Mutating a minibinder against a CYTH domain-containing protein

Target, a CYTH domain-containing protein: MPSNVEIKAKVSDLTQFAQKAAELSQSEGTIIRQHDTFFSCSQGRLKLRDFMNGSGQLIFYERPDTDGPKLSRYSITPTSDPQSLQVVLSEALGVKGEVKKERRLFLIGQTRVHLDTVEGLGHYMELEVAEDLMEKLGVSKESLVTGAYMDLLLKEHKEI

Starting binder, 63 residues: SFAEALSKFTERNFRRNYKLAKMLGLDVDEKDLKRRLKVYVGGVVISFSSDDDDDDWDDDDDQ

This is the structural model for those sequences.
């Protein structure tokens, strides 16, 4: 999985944002629909993301164990039948909540620019820059599960 | 060290994202954006939010 730095903010002037994003990307953007279902889960956060095109993702985040900057391990697995998986998990676990959004994706240089219309919540933007820091440094995922690396990550990110 | 590289990666890319947000016309507070910052590395997400769960309902890095 690539390393990513992400910021998110509310968008007050949708028309201006879209115009500037289209100019900078030389594109009208790509529409992506996301229907997220959050299931009851005592071990952490369990979310099924349905892309409304026959594909989806099941995403699990472990519960963070600190009050300061939070570190959560996460795992993602794709599914080719998100509708059936939603039924199974809803019946097995129960639904905590749902979020529907329409995402408009613009590519500006190395940055993925998202303009999201979130049902019932309004408009948000999200900027993501991805880089494969782990490969550049020659560090494996297994190395990150050691207590020493986790302690160092917690220490360094308190100062951001 | 890995921690120093991660910190530099985070600061560099936060600066890039902040500049682009301004170019996109957002009137955003830098401190507020830093509080909402998420960093994904090696199957771990690092969150700086004071409010639990407010960013978790919406996002991942697999796009």
């Amino acid at each position: 999985m690539p390393s990513n730095v992400e910021i998110k903010a509310k968008v007050s002037d949708l028309t201006q944002f879209a115009q500037k994003a289209a100019e900078l990307s030389q594109s009208e953007g790509t529409i992506i629909r996301q229907h997220d279902t959050f299931f009851s889960c005592s071990q952490g956060r369990l979310k099924l993301r349905d892309f409304m095109n026959g594909s989806g993702q099941l995403i699990f985040y472990e519960r963070p164990d600190t009050d300061g900057p939070k570190l959560s391990r996460y795992s993602i697995t794709p599914t080719s039948d998100p509708q059936s998986l939603q039924v199974v998990l809803s019946e097995a676990l129960g639904v905590k909540g749902e979020v529907k959004k329409e995402r408009r994706l613009f590519l500006i240089g190395q940055t993925r620019v998202h303009l999201d219309t979130v049902e019932g919540l309004g408009h948000y933007m999200e900027l993501e820059v991805a880089e494969d820091l782990m490969e550049k440094l020659g560090v494996s995922k297994e190395s990150l599960v050691t207590g020493a690396y986790m302690d160092l990550l917690l220490k360094e990110h308190k100062e951001i | 060290s890995f921690a120093e590289a991660l910190s530099k990666f985070t600061e560099r890319n936060f600066r890039r994202n902040y500049k682009l947000a301004k170019m996109l016309g957002l009137d955003v507070d830098e401190k507020d954006l830093k509080r909402r910052l998420k960093v994904y590395v090696g199957g771990v997400v690092i969150s700086f939010s004071s409010d639990d769960d407010d960013d978790d309902w919406d996002d991942d890095d697999d796009q």

The binder's first helix covers a largely hydrophobic surface that includes target V5, I7, F17, L127 and L137. Its two short strands pair with the target backbone around N4 to E6 and K70 to Y74, and its acidic tail approaches target R45 and R49. All structures and outcomes here come from computation, not experiment. Each variant carries binder mutations made on the baseline, the best design so far.

1. L to F at position 20, G to L at position 42 and D to L at position 59 are expected to hurt. Binder L42 gains target M134 and L144, and binder L59 leaves target E126 for Y74 and I76. However, binder F20 loses target L127, so a ring may fit there less well than leucine.

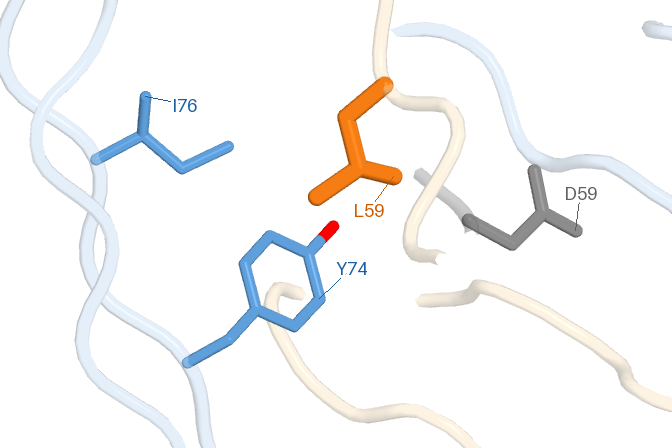
D to L at position 59 near target Y74 and I76, with the old side chain gray, the new one orange and target residues blue. Throughout, dashed lines are the polar contacts of just the one model drawn; a bond that most other predictions lack is treated as absent in the text.

2. M to E at position 23, W to Y at position 57 and D to F at position 59 rank about level with the baseline, which stays. Binder F59 meets target I59, Y74 and I76, while binder E23 loosens from target L24 and binder Y57 trades target V118 and L121 for K47 and Y61. Gains and losses may cancel.

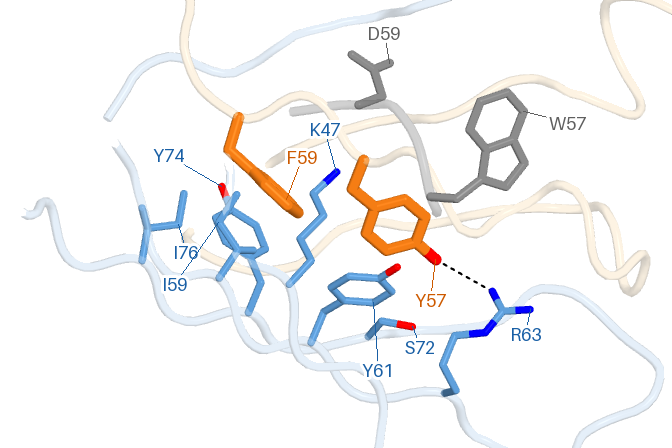
D to F at position 59 and W to Y at position 57, with target K47, I59, Y61 and Y74.

3. G to K at position 25, K to I at position 38 and G to A at position 43 rank far worse. The binder can no longer be placed reliably. In the baseline, its K38 and G43 form backbone hydrogen bonds with target E6 and Y74, respectively. Either glycine may permit a bend that larger residues resist.

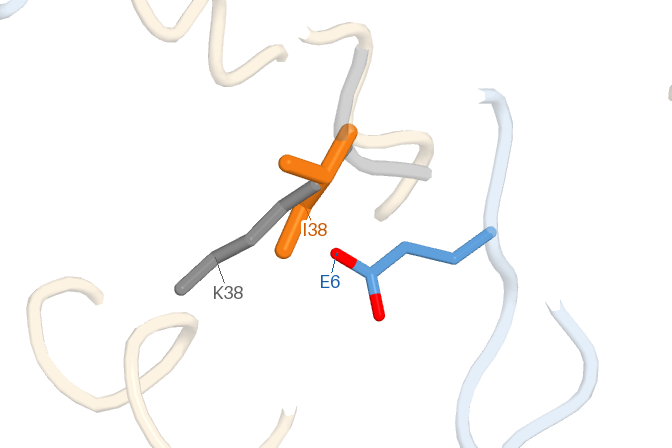
K to I at position 38, with target E6.

4. For L to Y at position 24, V to F at position 28 and Q to I at position 63, the predicted effect is strongly negative. No dependable binding geometry emerges. The baseline's L24 nestles against target F17, K20 and A21, where tyrosine could be too bulky.

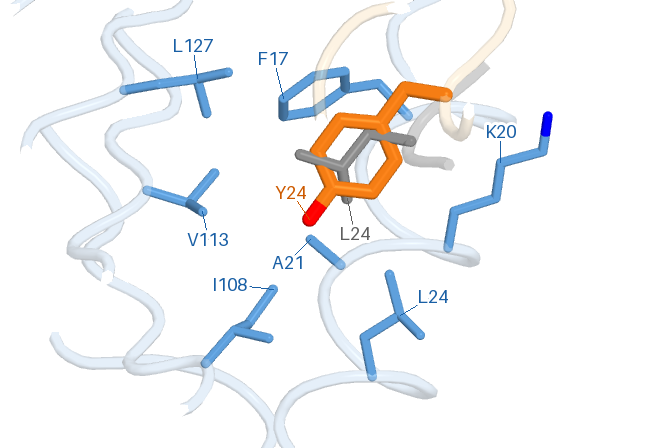
L to Y at position 24, with target F17, K20 and A21.

5. L to D at position 20, V to L at position 39 and D to L at position 59 are predicted to impair binding severely, leaving the pose uncertain. One plausible cause is the charge of binder D20, placed where leucine met target I108, T111 and L127.

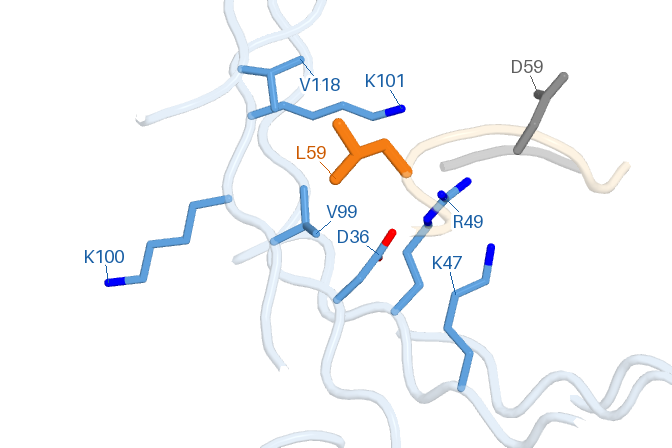
D to L at position 59, overlaid on the earlier pose near target K47, R49 and V99.

6. D to E at position 52, D to N at position 53 and D to N at position 59 make little predicted difference and are not kept. Binder N59 removes a like charge beside target E126. Salt bridges to target K70 and R45 disappear while one to R49 forms, suggesting an adaptable tail.

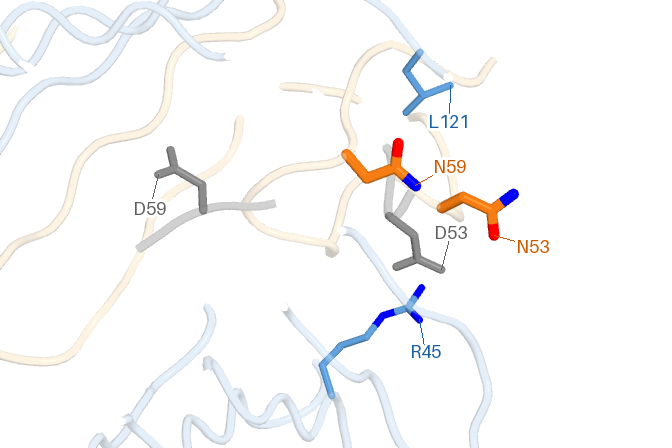
D to N at positions 59 and 53, with target R45 and L121.

7. A to L at position 21, V to Q at position 44 and F to I at position 48 are expected to hurt greatly. The modelled complex becomes unreliable. Glutamine may disrupt binder V44's contact with target L71 and R73, or binder L21 may crowd target I7, M125 and L127.

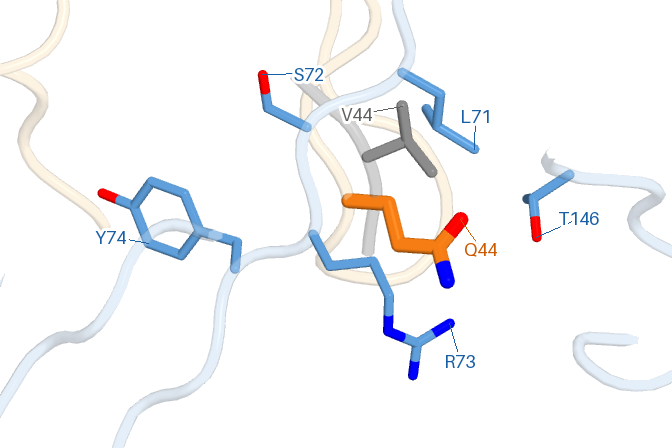
V to Q at position 44, with target L71 and R73.

8. The variant with S to D at position 7, N to R at position 17 and K to R at position 38 ranks far worse and has no trustworthy placement. The baseline's N17 hydrogen-bonds to the target V5 backbone beside target I7 and L127, surroundings that probably disfavor a long, charged side chain.

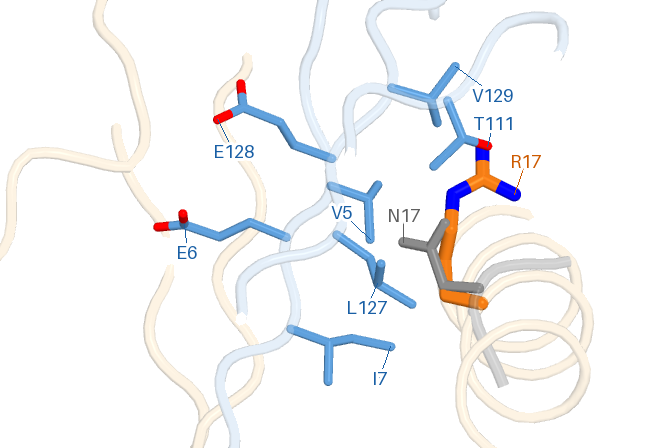
N to R at position 17, with target V5, I7 and L127.

9. G to S at position 25, V to N at position 39 and W to I at position 57 have a large negative predicted effect. The binder's position is unresolved. Losing its tryptophan against target V118 and L121 is an incomplete explanation, since variant 2 tolerates that. Binder G25, also replaced in variant 3, is another suspect.

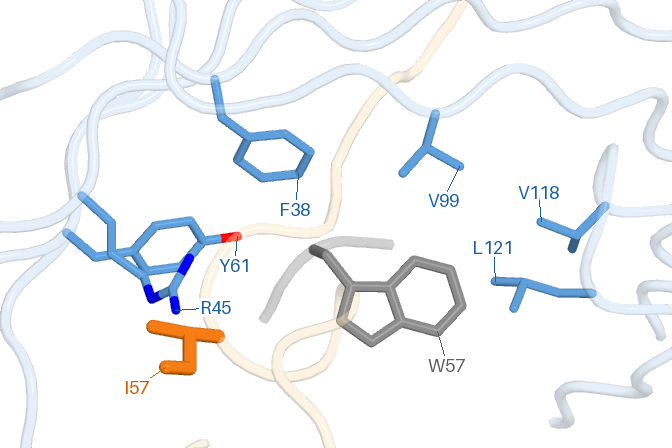
W to I at position 57, overlaid on the earlier pose near target V118 and L121.

10. A to K at position 5, I to S at position 46 and D to Y at position 56 are predicted to impair binding sharply. Lysine puts charge beside target L137, and tyrosine removes the acid paired with target R45. Without a credible model of the complex, the cause stays open.

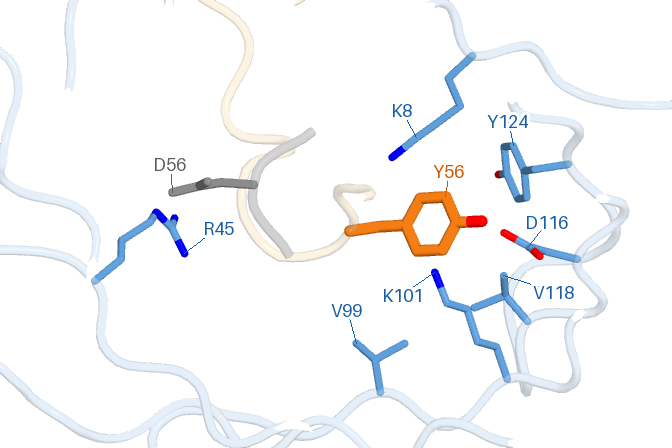
D to Y at position 56, overlaid on the earlier pose near target K8, R45 and Y124.

11. L to V at position 26, D to E at position 53 and D to F at position 61 are expected to help, and all enter the baseline. Where aspartate only grazed the target, binder F61 lies against target K47, I59, Y61 and Y74. Covering that nonpolar surface is the likeliest benefit, since binder E53 has no stable partner and binder V26 keeps target F17 but loses V11 and M125.

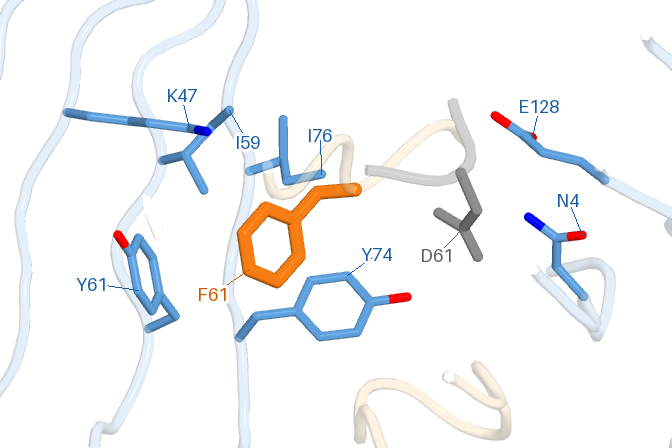
D to F at position 61, with target K47, I59, Y61 and Y74.

12. With R to S at position 36, K to H at position 38 and W to P at position 57, the predicted effect is neutral, so the baseline stands. Strand pairing shifts: binder S36 takes over target E6, and binder H38 bonds to target N4. Binder P57 leaves the target V118 patch for Y61.

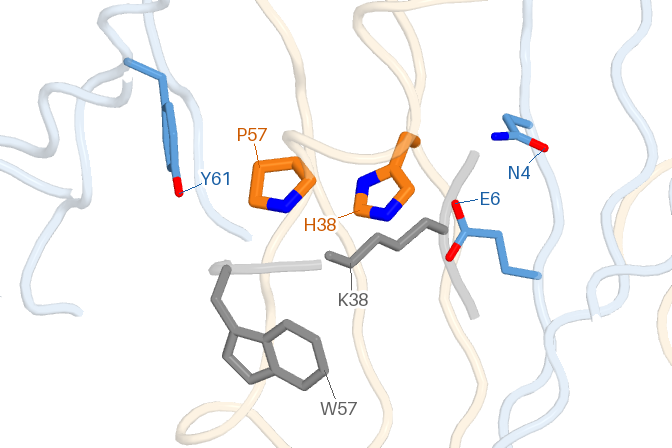
W to P at position 57 and K to H at position 38, with target N4, E6 and Y61.

13. F to Y at position 2, D to N at position 55 and D to R at position 58 rank worse. Binder Y2 gains target A148 but loses M134 and Y149, perhaps because its hydroxyl suits this hydrophobic patch poorly. Binder R58 also forfeits aspartate's salt bridge to target K8.

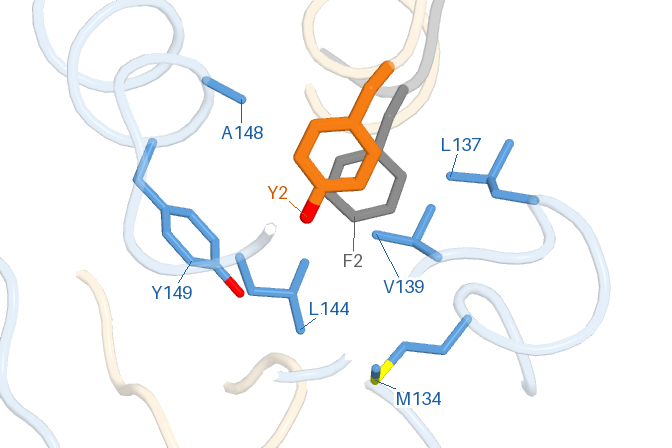
F to Y at position 2, with target M134, L137, L144 and Y149.

14. S to N at position 7, N to M at position 17 and L to M at position 37 are predicted to improve binding, and this variant becomes the baseline. Binder M17 gives up a hydrogen bond but spreads across target V5 to I7 and L127 to V129. Light contacts also become firmer, with binder M37 against target V5 and I7, and binder N7 against target L153 and E156. Flexible methionines may fill this surface better, though no mutation is isolated.

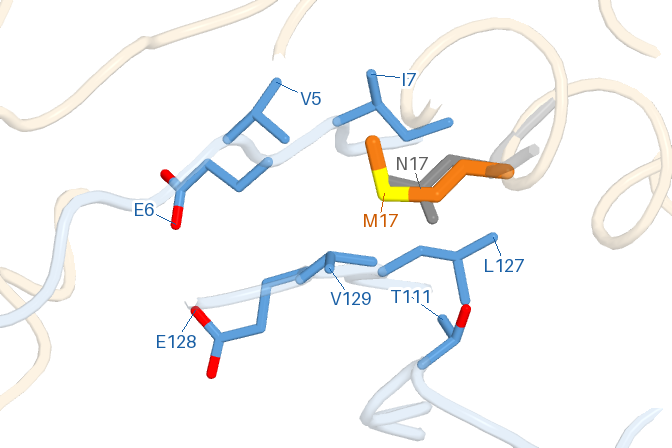
N to M at position 17, with target V5, I7, L127 and V129.

15. N to Y at position 7, D to L at position 58 and F to Y at position 61 leave the ranking about the same and are not adopted. Binder L58 exchanges the target K8 salt bridge for contact with Y124. Binder Y7 loses target L153, while binder Y61 keeps the ring's neighbors except target K47.

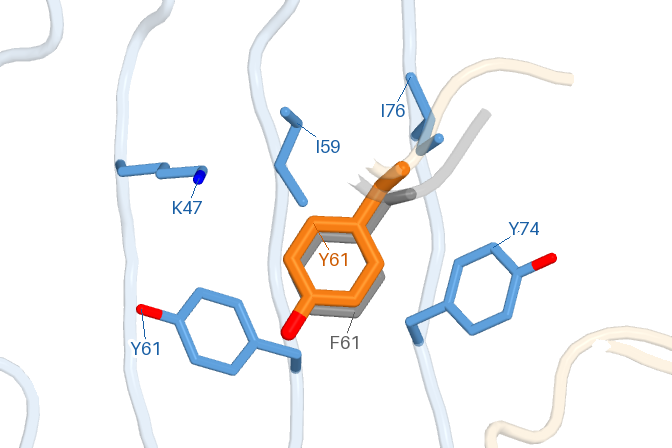
F to Y at position 61, with target I59, Y61, Y74 and I76.

16. F to Y at position 9, M to F at position 17 and L to Y at position 20 are expected to hurt. Binder F17 retains methionine's partners and adds target T111. The cost more likely comes from binder Y9 losing target S3, N4, V129 and A130, or binder Y20 losing target L127, as in variant 1.

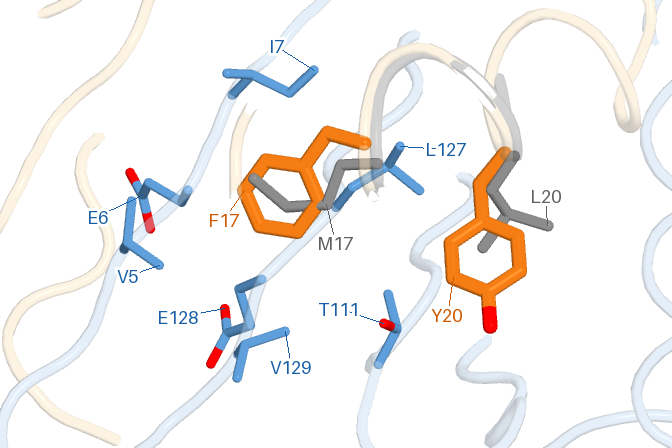
M to F at position 17 and L to Y at position 20, with target I7, T111 and L127.

17. K to F at position 38, S to L at position 47 and D to R at position 60 rank far worse. Both mutated strand residues keep their backbone bonds, although binder Y40 loses target E6. Binder R60 abandons salt bridges with target R49 and R103, making charge reversal the leading explanation.

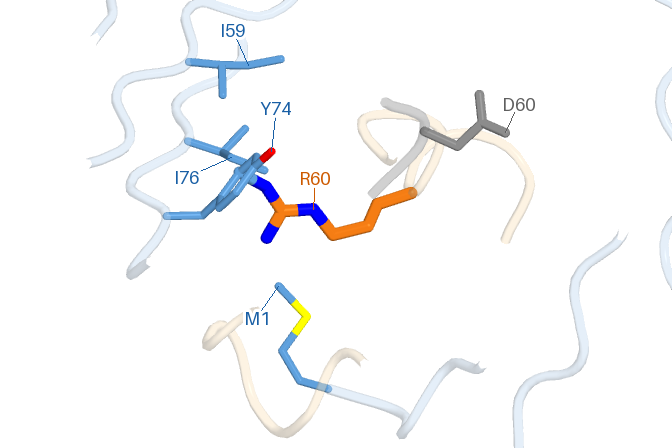
D to R at position 60, with target I59, Y74 and I76.

18. For E to N at position 11, V to W at position 26 and L to Y at position 33, the predicted effect is negative. Binder W26 adds target I7, A9 and M125, possibly displacing binder A21, which loses that methionine. Binder N11 loses target H157, while binder Y33 still meets target I7.

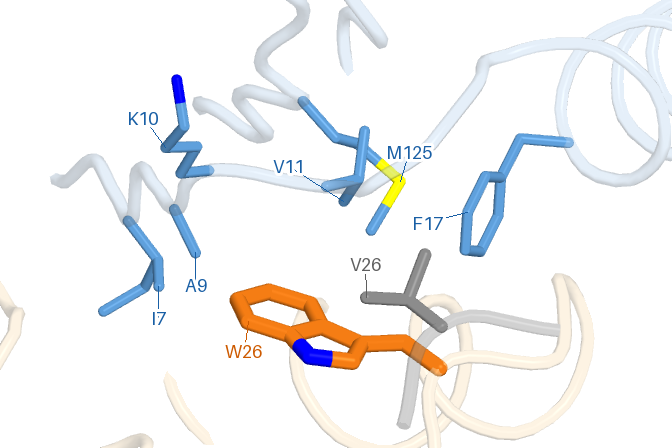
V to W at position 26, with target I7, A9, F17 and M125.

The best design is variant 14, which ranks far better than the start and carries binder N7, M17, V26, M37, E53 and F61: SFAEALNKFTERNFRRMYKLAKMLGVDVDEKDLKRRMKVYVGGVVISFSSDDEDDDWDDDFDQ

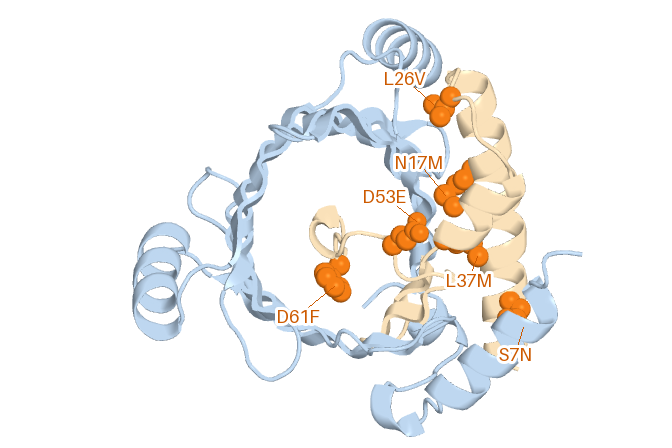
The final complex, with the target pale blue, the binder pale orange and side chains that differ from the start as orange spheres.

The predictions favor a hydrophobic helix face, with binder F2 near target M134 and Y149, binder F9 near target V5, and binder L20 and L24 near target L127 and F17, respectively. Flexible nonpolar side chains at binder 17 and 37 appear to suit target V5 and I7. Binder 38, 40, 43, 45 and 47 supply backbone pairing. In the tail, the models favor an aromatic ring at binder 61 against target I59, Y61 and Y74, and an acid at binder 60 facing target R49 and R103.

Because mutations come in groups, what to avoid is inferred. The predictions disfavor charge at binder 17 or 20, rings at 20, tyrosine at 2 or 9, arginine at 58 or 60, and replacing G25.